Q: A lone phenylalanine sits among the aliphatic and charged side chains of a helical site on the DUF1876 domain-containing protein from Actinomadura. What does a minibinder need to fit there?

The target sequence is: MDTPQLDGWTVRRHDTAPTWTADRRGGLSDTHLEFGCALRVTASSFGELEVRCVAENIKLGIITAAERLAERMMEAELQRREDAHTGRVNGPGGGISV

The starting binder is: KRERRKERRELLRRNKKKFKKIERKIIRKALRKFAQLTSSSHHHGSPSEAAKALKSFARLFARAANRLLESLSSDDIIELIELLD

Modelled complex:
Amino acid sequence: MDTPQLDGWTVRRHDTAPTWTADRRGGLSDTHLEFGCALRVTASSFGELEVRCVAENIKLGIITAAERLAERMMEAELQRREDAHTGRVNGPGGGISV
Amino acid sequence: KRERRKERRELLRRNKKKFKKIERKIIRKALRKFAQLTSSSHHHGSPSEAAKALKSFARLFARAANRLLESLSSDDIIELIELLD
């Protein structure tokens, strides 16, 4: 009987107690911990454990995507400002027709 | 030229703070919306079906975020933040 696997987690079942435990494989950053990502999840059934682990994976994915988006926005803004700084005029059309 | 480098570093520092605030806002809004979806669909059938629905949402969200990262426009990303509201 194979223990079902959960992506990113090491699943254990305790023989002496009706408790399932999953330990996250890999570390969490301070930002991940601040927003409530967990390193360990417990549940009284595998079905409940699975739902909790999937929710934790999604939570981490959301935070990670937001981190990447914000970093890329900052890089794009800095590039835009660098371009404006080297070209002091507003480009070839330089006009102010608003 | 050394003065331009100093000005660039200060601009970097100010923008870092700005985009860190945006990052946290995206995280809060996205996690709030996720919690709403989890509450409404948490008990749709078996726990296995609920887990499958959550995985499908996660894949769609990650795919959309990656597409935005590839197209990168500051205005588009700010629009995404407002849509997550």
């Amino acid at each position: 009987m194979d223990t079902p696997q959960l992506d990113g987690w090491t699943v254990r079942r305790h023989d002496t107690a009706p408790t399932w435990t999953a330990d996250r494989r890999g570390g969490l950053s301070d930002t991940h911990l601040e927003f409530g990502c967990a390193l360990r999840v417990t549940a009284s059934s595998f079905g409940e454990l699975e739902v909790r682990c999937v929710a934790e994976n999604i939570k981490l994915g959301i935070i990670t995507a937001a981190e990447r988006l914000a970093e890329r926005m900052m890089e794009a803004e800095l590039q835009r400002r660098e371009d404006a700084h080297t070209g002091r005029v507003n480009g070839p059309g330089g006009g102010i027709s608003v | 030229k050394r003065e331009r480098r100093k000005e660039r570093r200060e601009l970097l520092r100010r923008n870092k703070k700005k985009f860190k605030k945006i990052e946290r806002k995206i995280i809060r809004k996205a996690l709030r919306k996720f919690a709403q979806l989890t509450s409404s669909s948490h008990h749709h059938g078996s726990p296995s079906e609920a887990a499958k629905a959550l995985k499908s949402f996660a894949r769609l969200f990650a795919r959309a975020a990656n597409r935005l990262l590839e197209s990168l426009s500051s205005d588009d990303i700010i629009e995404l933040i407002e849509l997550l509201d």

A: Nothing here is measured in a lab; both the structures and the effect of each mutation are computational predictions. The binder starts with its first two helices making most of the contact. Each round mutates the running best, which is replaced only when a variant improves on it.

Q: What happens with binder Leu12 to Gln?

A: The variant is predicted to bind more weakly, so the starting design stays. Leu12, in the first helix, rests against target Leu78, whereas the glutamine variant cannot be placed reliably. A polar amide may be a poor partner for that leucine.

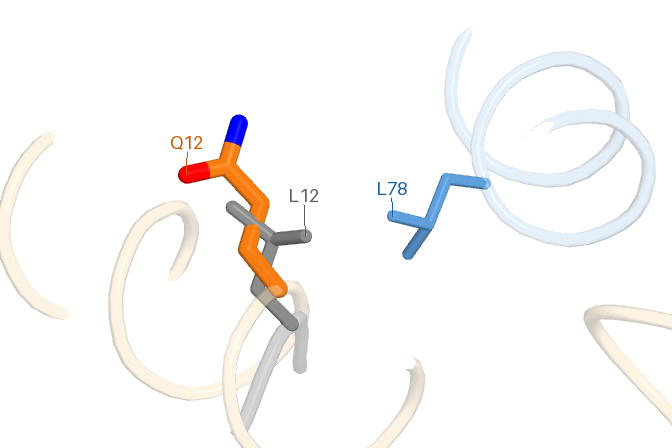
Leu12 to Gln near target Leu78, overlaid on the earlier pose, with the old side chain gray, the new one orange and target residues blue. Only one of the repeated predictions is pictured each time, with dashes for its possible hydrogen bonds; the text goes by what most predictions agree on, which may be fewer bonds.

Q: How about Phe19 to Tyr with Ala51 to Leu?

A: This pair is predicted to bind far more tightly and becomes the running best. In the first helix, Tyr19 keeps the ring's contacts with target Met73, Met74 and Glu77 and adds a hydrogen bond to Glu77. In the second, Ala51 only grazed target Val51 and Val54, while leucine settles against both and Glu50. Binder Lys55 loses target Val54. Either mutation could supply the gain.

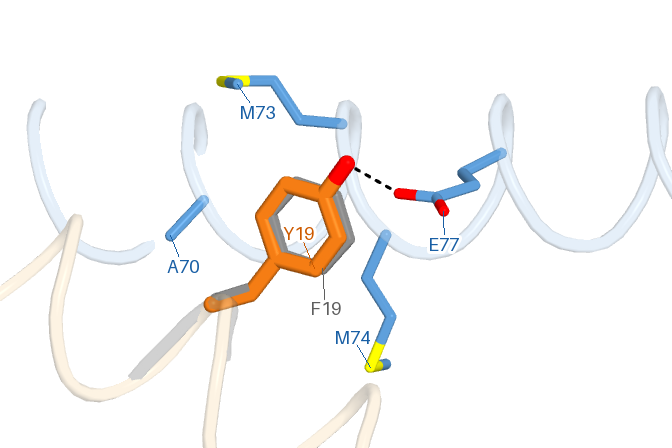
Phe19 to Tyr beside target Met73, Met74 and Glu77.

Q: And Ala58 to Phe with Leu72 to Glu?

A: Predicted binding hardly moves, and neither is kept. Phe58, in the second helix, extends from target Ile58 to Gly61 and Ile62, but loop residue 72 nearly lets go of target Arg72. Binder Leu11, Leu54 and Phe57 also lose contacts, so gains and losses may cancel.

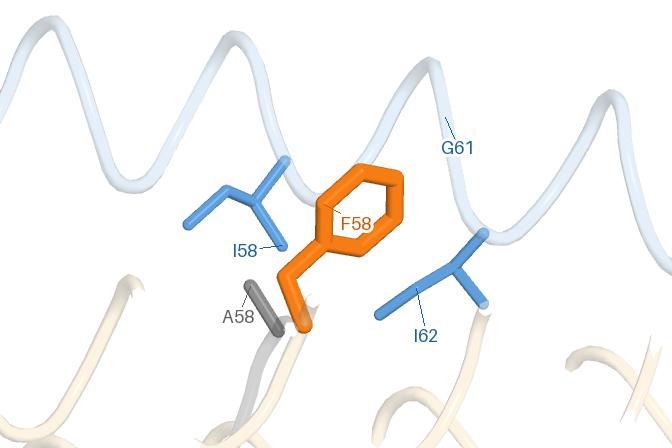
Ala58 to Phe with target Ile58, Gly61 and Ile62.

Q: What do Arg4 to Gln and Glu23 to Arg do in the first helix?

A: They are computed to be about neutral and are left behind. Arg23 removes a like-charge pairing with target Glu67 while still touching it and Ala70. However, position 4 loses its faint contact with target His85, and binder Ile27 leaves target Ala66, perhaps offsetting that relief.

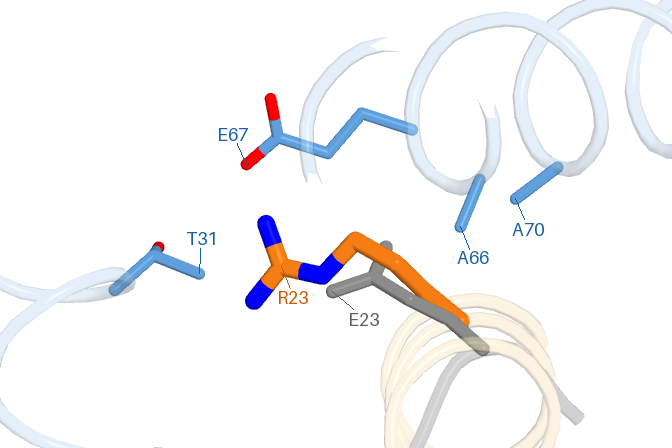
Glu23 to Arg near target Ala66, Glu67 and Ala70.

Q: What about Arg24 to Lys with Phe61 to Ile?

A: The combination is computed to be unfavorable and is dropped. Lys24 preserves the salt bridge to target Glu34 and the contact with Phe35, that lone phenylalanine. Ile61 loses the ring's hold on target Ile62 and Ala65, which seems the likelier cost. Elsewhere, binder Lys20 gains a hydrogen bond to target Thr31, while binder Leu72 leaves target Arg72.

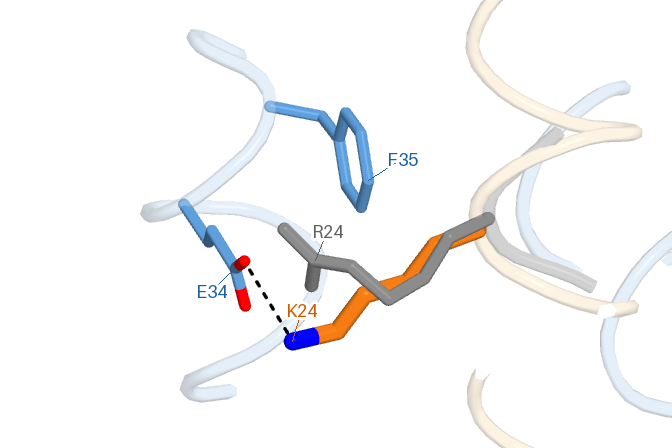
Arg24 to Lys beside target Glu34 and Phe35.

Q: How does Arg4 to Met fare with Asn15 to Ile?

A: That design is predicted to bind far more weakly and is discarded. Met4 has no lasting partner. Asn15, in the first helix, only brushed the target, whereas isoleucine presses against target Glu77, Leu78 and Arg81, and the binder shifts. The new packing may come at the expense of the overall fit.

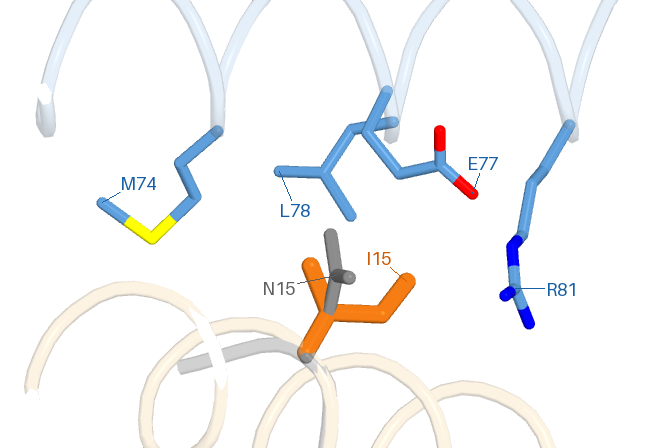
Asn15 to Ile among target Met74, Glu77, Leu78 and Arg81.

Q: And Arg8 to Met with Ala58 to Ser?

A: The prediction is essentially unchanged, so the running best stands. Met8 gives up only a glancing contact with target Glu82, and Ser58 meets target Ile58 as alanine did.

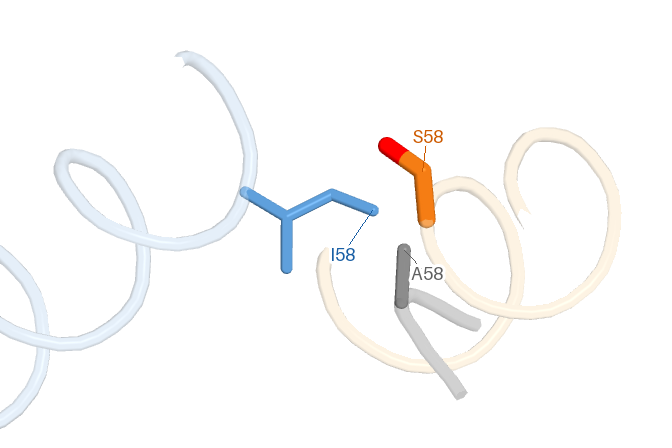
Ala58 to Ser next to target Ile58.

Q: What follows from Asn15 to Val with Leu54 to Val?

A: These are computed to be strongly unfavorable and are rejected. No dependable pose emerges. Leu54, in the second helix, had covered target Val51, Val54, Ala55 and Ile58, and valine may be too short for that. Valine also suits helices poorly, so either mutation could contribute.

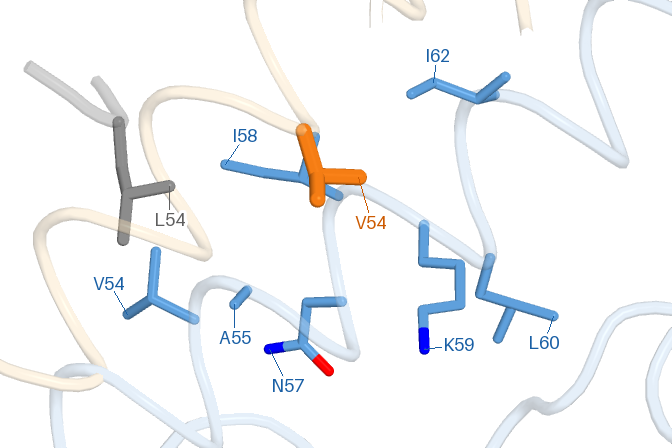
Leu54 to Val, overlaid on the earlier pose, near target Val54, Ala55 and Ile58.

Q: What about Arg24 to Asn with binder Leu69 to Glu?

A: Predicted binding stays level, and neither carries forward. Asn24 retains target Phe35 but loses the salt bridge to Glu34. In the second helix, Glu69 trades packing against target Arg68 and Leu69 for a salt bridge to Arg68, keeping the backbone hydrogen bond to target Arg72. New contacts from binder Lys20 and Phe61 may help balance the exchange.

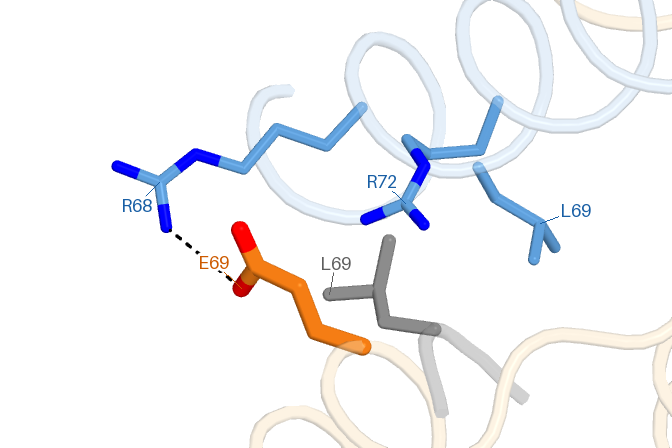
Binder Leu69 to Glu facing target Arg68, Leu69 and Arg72.

Q: And binder Ala65 to Asp alone?

A: It is predicted to bind more weakly, so alanine stays. This second-helix residue lightly touched target Ala65. Aspartate finds no stable partner, and binder Leu69 and Leu72 lose packing against target Arg68 and Arg72, respectively. A charge beside this nonpolar surface may unsettle its neighbors.

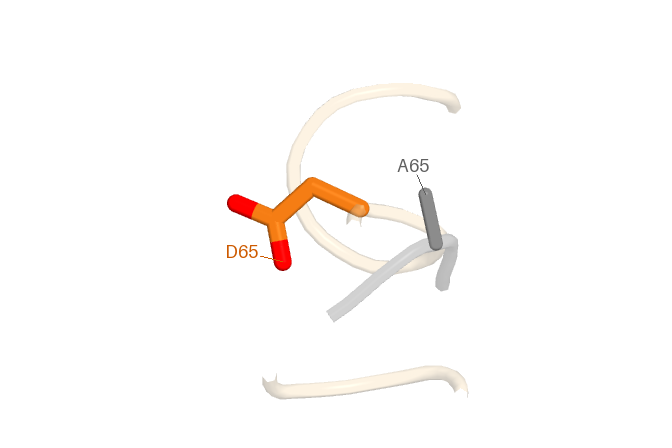
Binder Ala65 to Asp, with the old binder overlaid on the new pose and no target residue near enough to draw.

Q: How do binder Leu69 to Lys and Ile77 to Val compare?

A: They make no appreciable computed difference and are not adopted. Lys69 only skims target Leu69 and Arg72, while Val77, in the third helix, still meets target Met73. Binder Asn15 gains a hydrogen bond to the backbone of target Met74. Position 69 appears fairly tolerant.

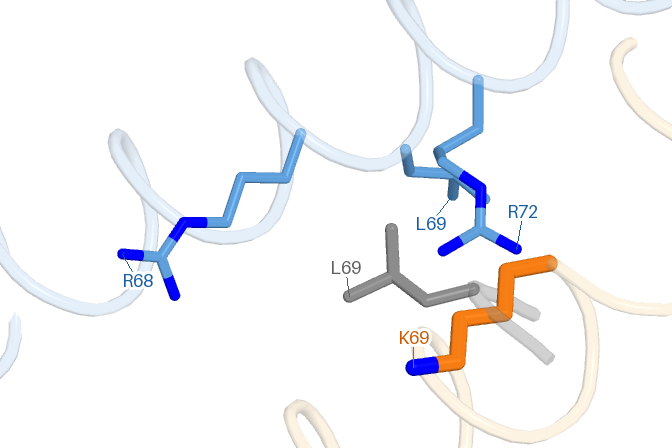
Binder Leu69 to Lys near target Arg68, Leu69 and Arg72.

Q: What does Leu12 to Lys do?

A: It is predicted to bind about as tightly, so leucine remains. Lysine keeps the contact with target Leu78 and also reaches Met74. Its long hydrocarbon stem may replace leucine better than glutamine can, although the glutamine round used a different running best.

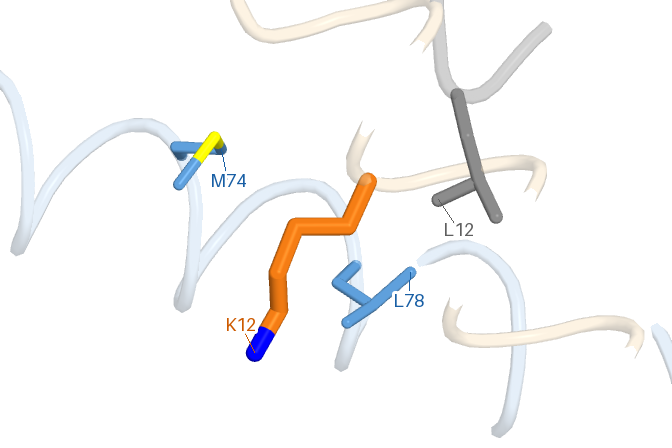
Leu12 to Lys with target Met74 and Leu78.

Q: And Phe34 to Tyr with Leu51 to Gln?

A: Much weaker binding is predicted, and the pair is set aside. Phe34, in the first helix, lay against target Ala55, Ile58 and Ile62, and Leu51 against target Glu50, Val51 and Val54. The variant's placement is too uncertain to read new contacts. Glutamine may suit those valines poorly, but this round cannot separate the mutations.

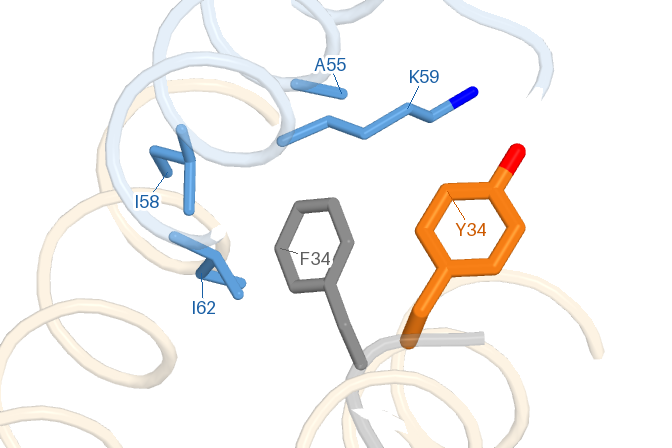
Phe34 to Tyr, overlaid on the earlier pose, near target Ala55, Ile58 and Ile62.

Q: What happens with Leu31 to Ala?

A: This mutation alone is computed to be highly unfavorable, so leucine is retained. From the first helix, Leu31 nestles among target Phe35, Lys59, Ile62 and Ile63. Alanine yields no trustworthy pose, probably because a methyl group cannot fill that largely hydrophobic space.

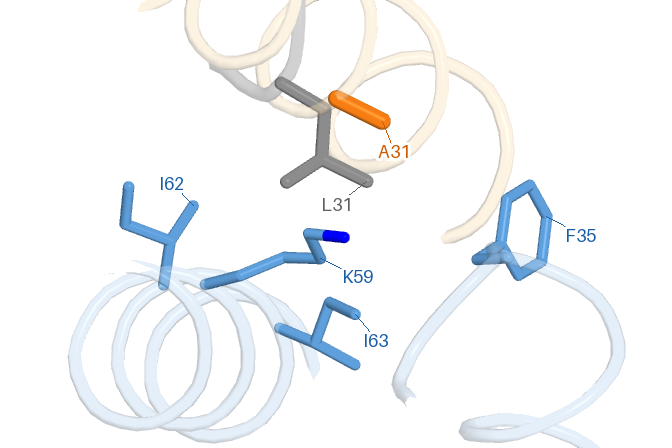
Leu31 to Ala amid target Phe35, Lys59, Ile62 and Ile63.

Q: How about Tyr19 to Leu with Leu54 to Ala?

A: The variant is predicted to bind much more weakly and goes no further. Its position on the target is unresolved. Leu19 cannot supply tyrosine's hydrogen bond to target Glu77, and Ala54 has little bulk for the patch around target Ile58. Both losses plausibly matter.

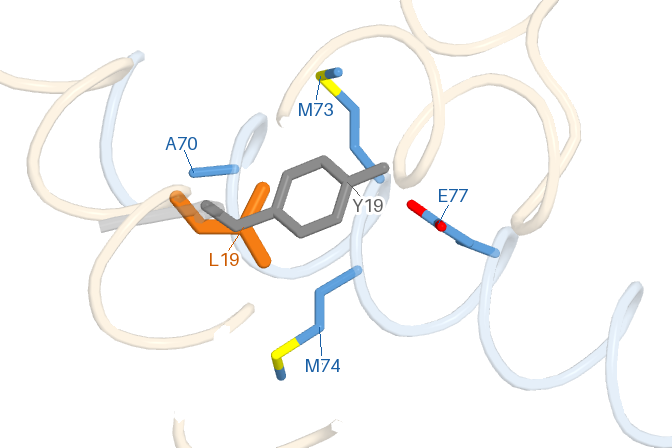
Tyr19 to Leu, overlaid on the earlier pose, beside target Met73, Met74 and Glu77.

Q: And Leu54 to Val with Leu72 to Phe?

A: Together they are computed to be very unfavorable, leaving the running best in place. Phe72 reaches beyond target Arg72 to Met73 and Ala76, but Val54 holds only target Ile58, and binder Leu31, Ala50 and Phe57 lose contacts. Every round shortening Leu54 has fared badly, which implicates it, though always alongside another mutation.

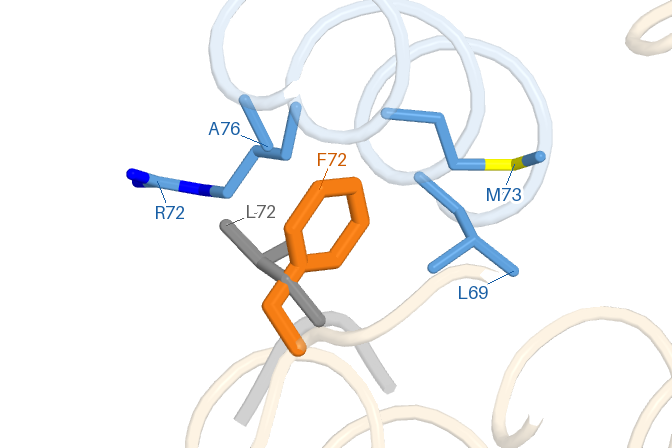
Leu72 to Phe with target Arg72, Met73 and Ala76.

Q: What does Ala58 to Gln do?

A: It is predicted to bind more tightly and gives a new running best. Glutamine touches target Ile58 just as alanine did. Binder Ile26 gains target Leu69, and binder Lys55 takes over from Leu54 in touching target Val54. These small rearrangements do not clearly explain the improvement.

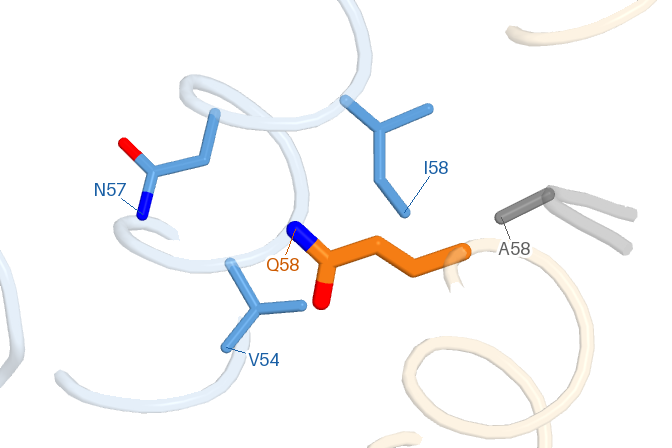
Ala58 to Gln near target Val54, Asn57 and Ile58.

Q: What about Phe34 to Tyr with Ala64 to Ile?

A: The pair is computed to be favorable, and both carry forward. Tyr34 gives up target Ile62 but keeps Ala55, Ile58 and Lys59, adding a hydrogen bond to the backbone of Ala55. Position 64, in the second helix, has no persistent target contact before or after. Binder Phe57 picks up target Ile62, and binder Leu51 and Leu69 also gain contacts, while Ile26, Ile27 and Leu31 lose some. The credit cannot be divided, but tyrosine's presence here suggests that Gln51 caused the earlier setback.

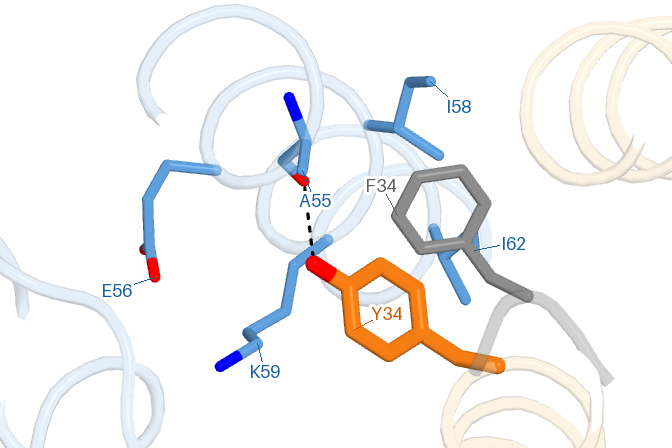
Phe34 to Tyr beside target Ala55, Ile58, Lys59 and Ile62.

Q: And Lys1 to Asn?

A: Weaker binding is predicted, so lysine stays. Neither residue at this tip of the binder engages the target consistently, and the contacts leave the result unexplained.

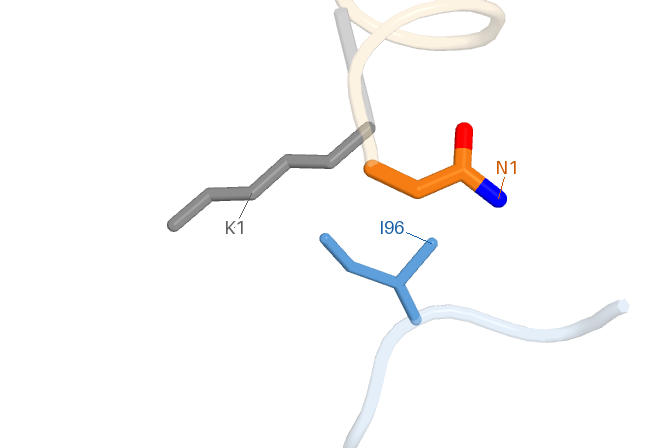
Lys1 to Asn with target Ile96.

Q: Which design comes out best overall?

A: The one carrying Tyr19, Tyr34, Leu51, Gln58 and Ile64. It is predicted to bind far more tightly than the start, with a confidently modelled interface.

Its sequence is: KRERRKERRELLRRNKKKYKKIERKIIRKALRKYAQLTSSSHHHGSPSEALKALKSFQRLFARIANRLLESLSSDDIIELIELLD

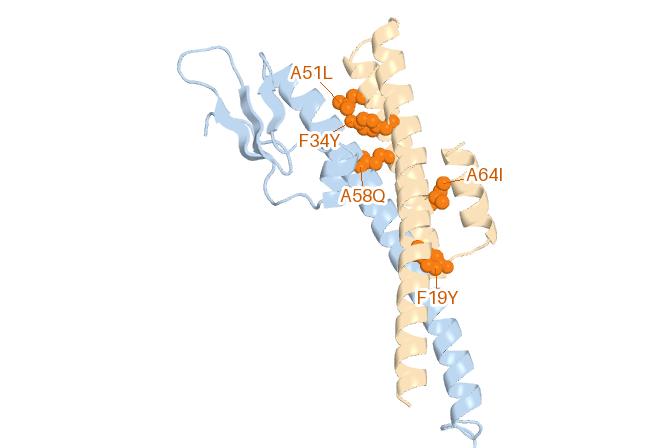
The whole final complex, with the target pale blue, the binder pale orange and side chains that differ from the start as orange spheres.

Q: So what does this target want from a binder?

A: The predictions favor substantial hydrophobic side chains along its nonpolar face. That means binder Leu31 against target Phe35 and Ile63, binder Leu51 and Leu54 over the stretch from target Val51 to Ile58, and binder Phe61 against target Ile62 and Ala65. Of these, only Leu31 is tested alone.

They also favor rings that both pack and hydrogen bond: Tyr19 by target Met73, Met74 and Glu77, and Tyr34 by target Ala55, though each arrives with a partner mutation. Glutamine is preferred at binder position 58 for unclear reasons, and position 12 seems to need a hydrocarbon stretch, from leucine or lysine, against target Leu78.

The predictions argue against shrinking binder positions 31, 54 or 61, and against glutamine at 12 or 51, aspartate at 65, asparagine at 1 and possibly beta-branched residues at 15. Changing the charges at binder positions 23, 24 and 69 brings no computed gain in the combinations tried, so the hydrophobic fit appears to come first.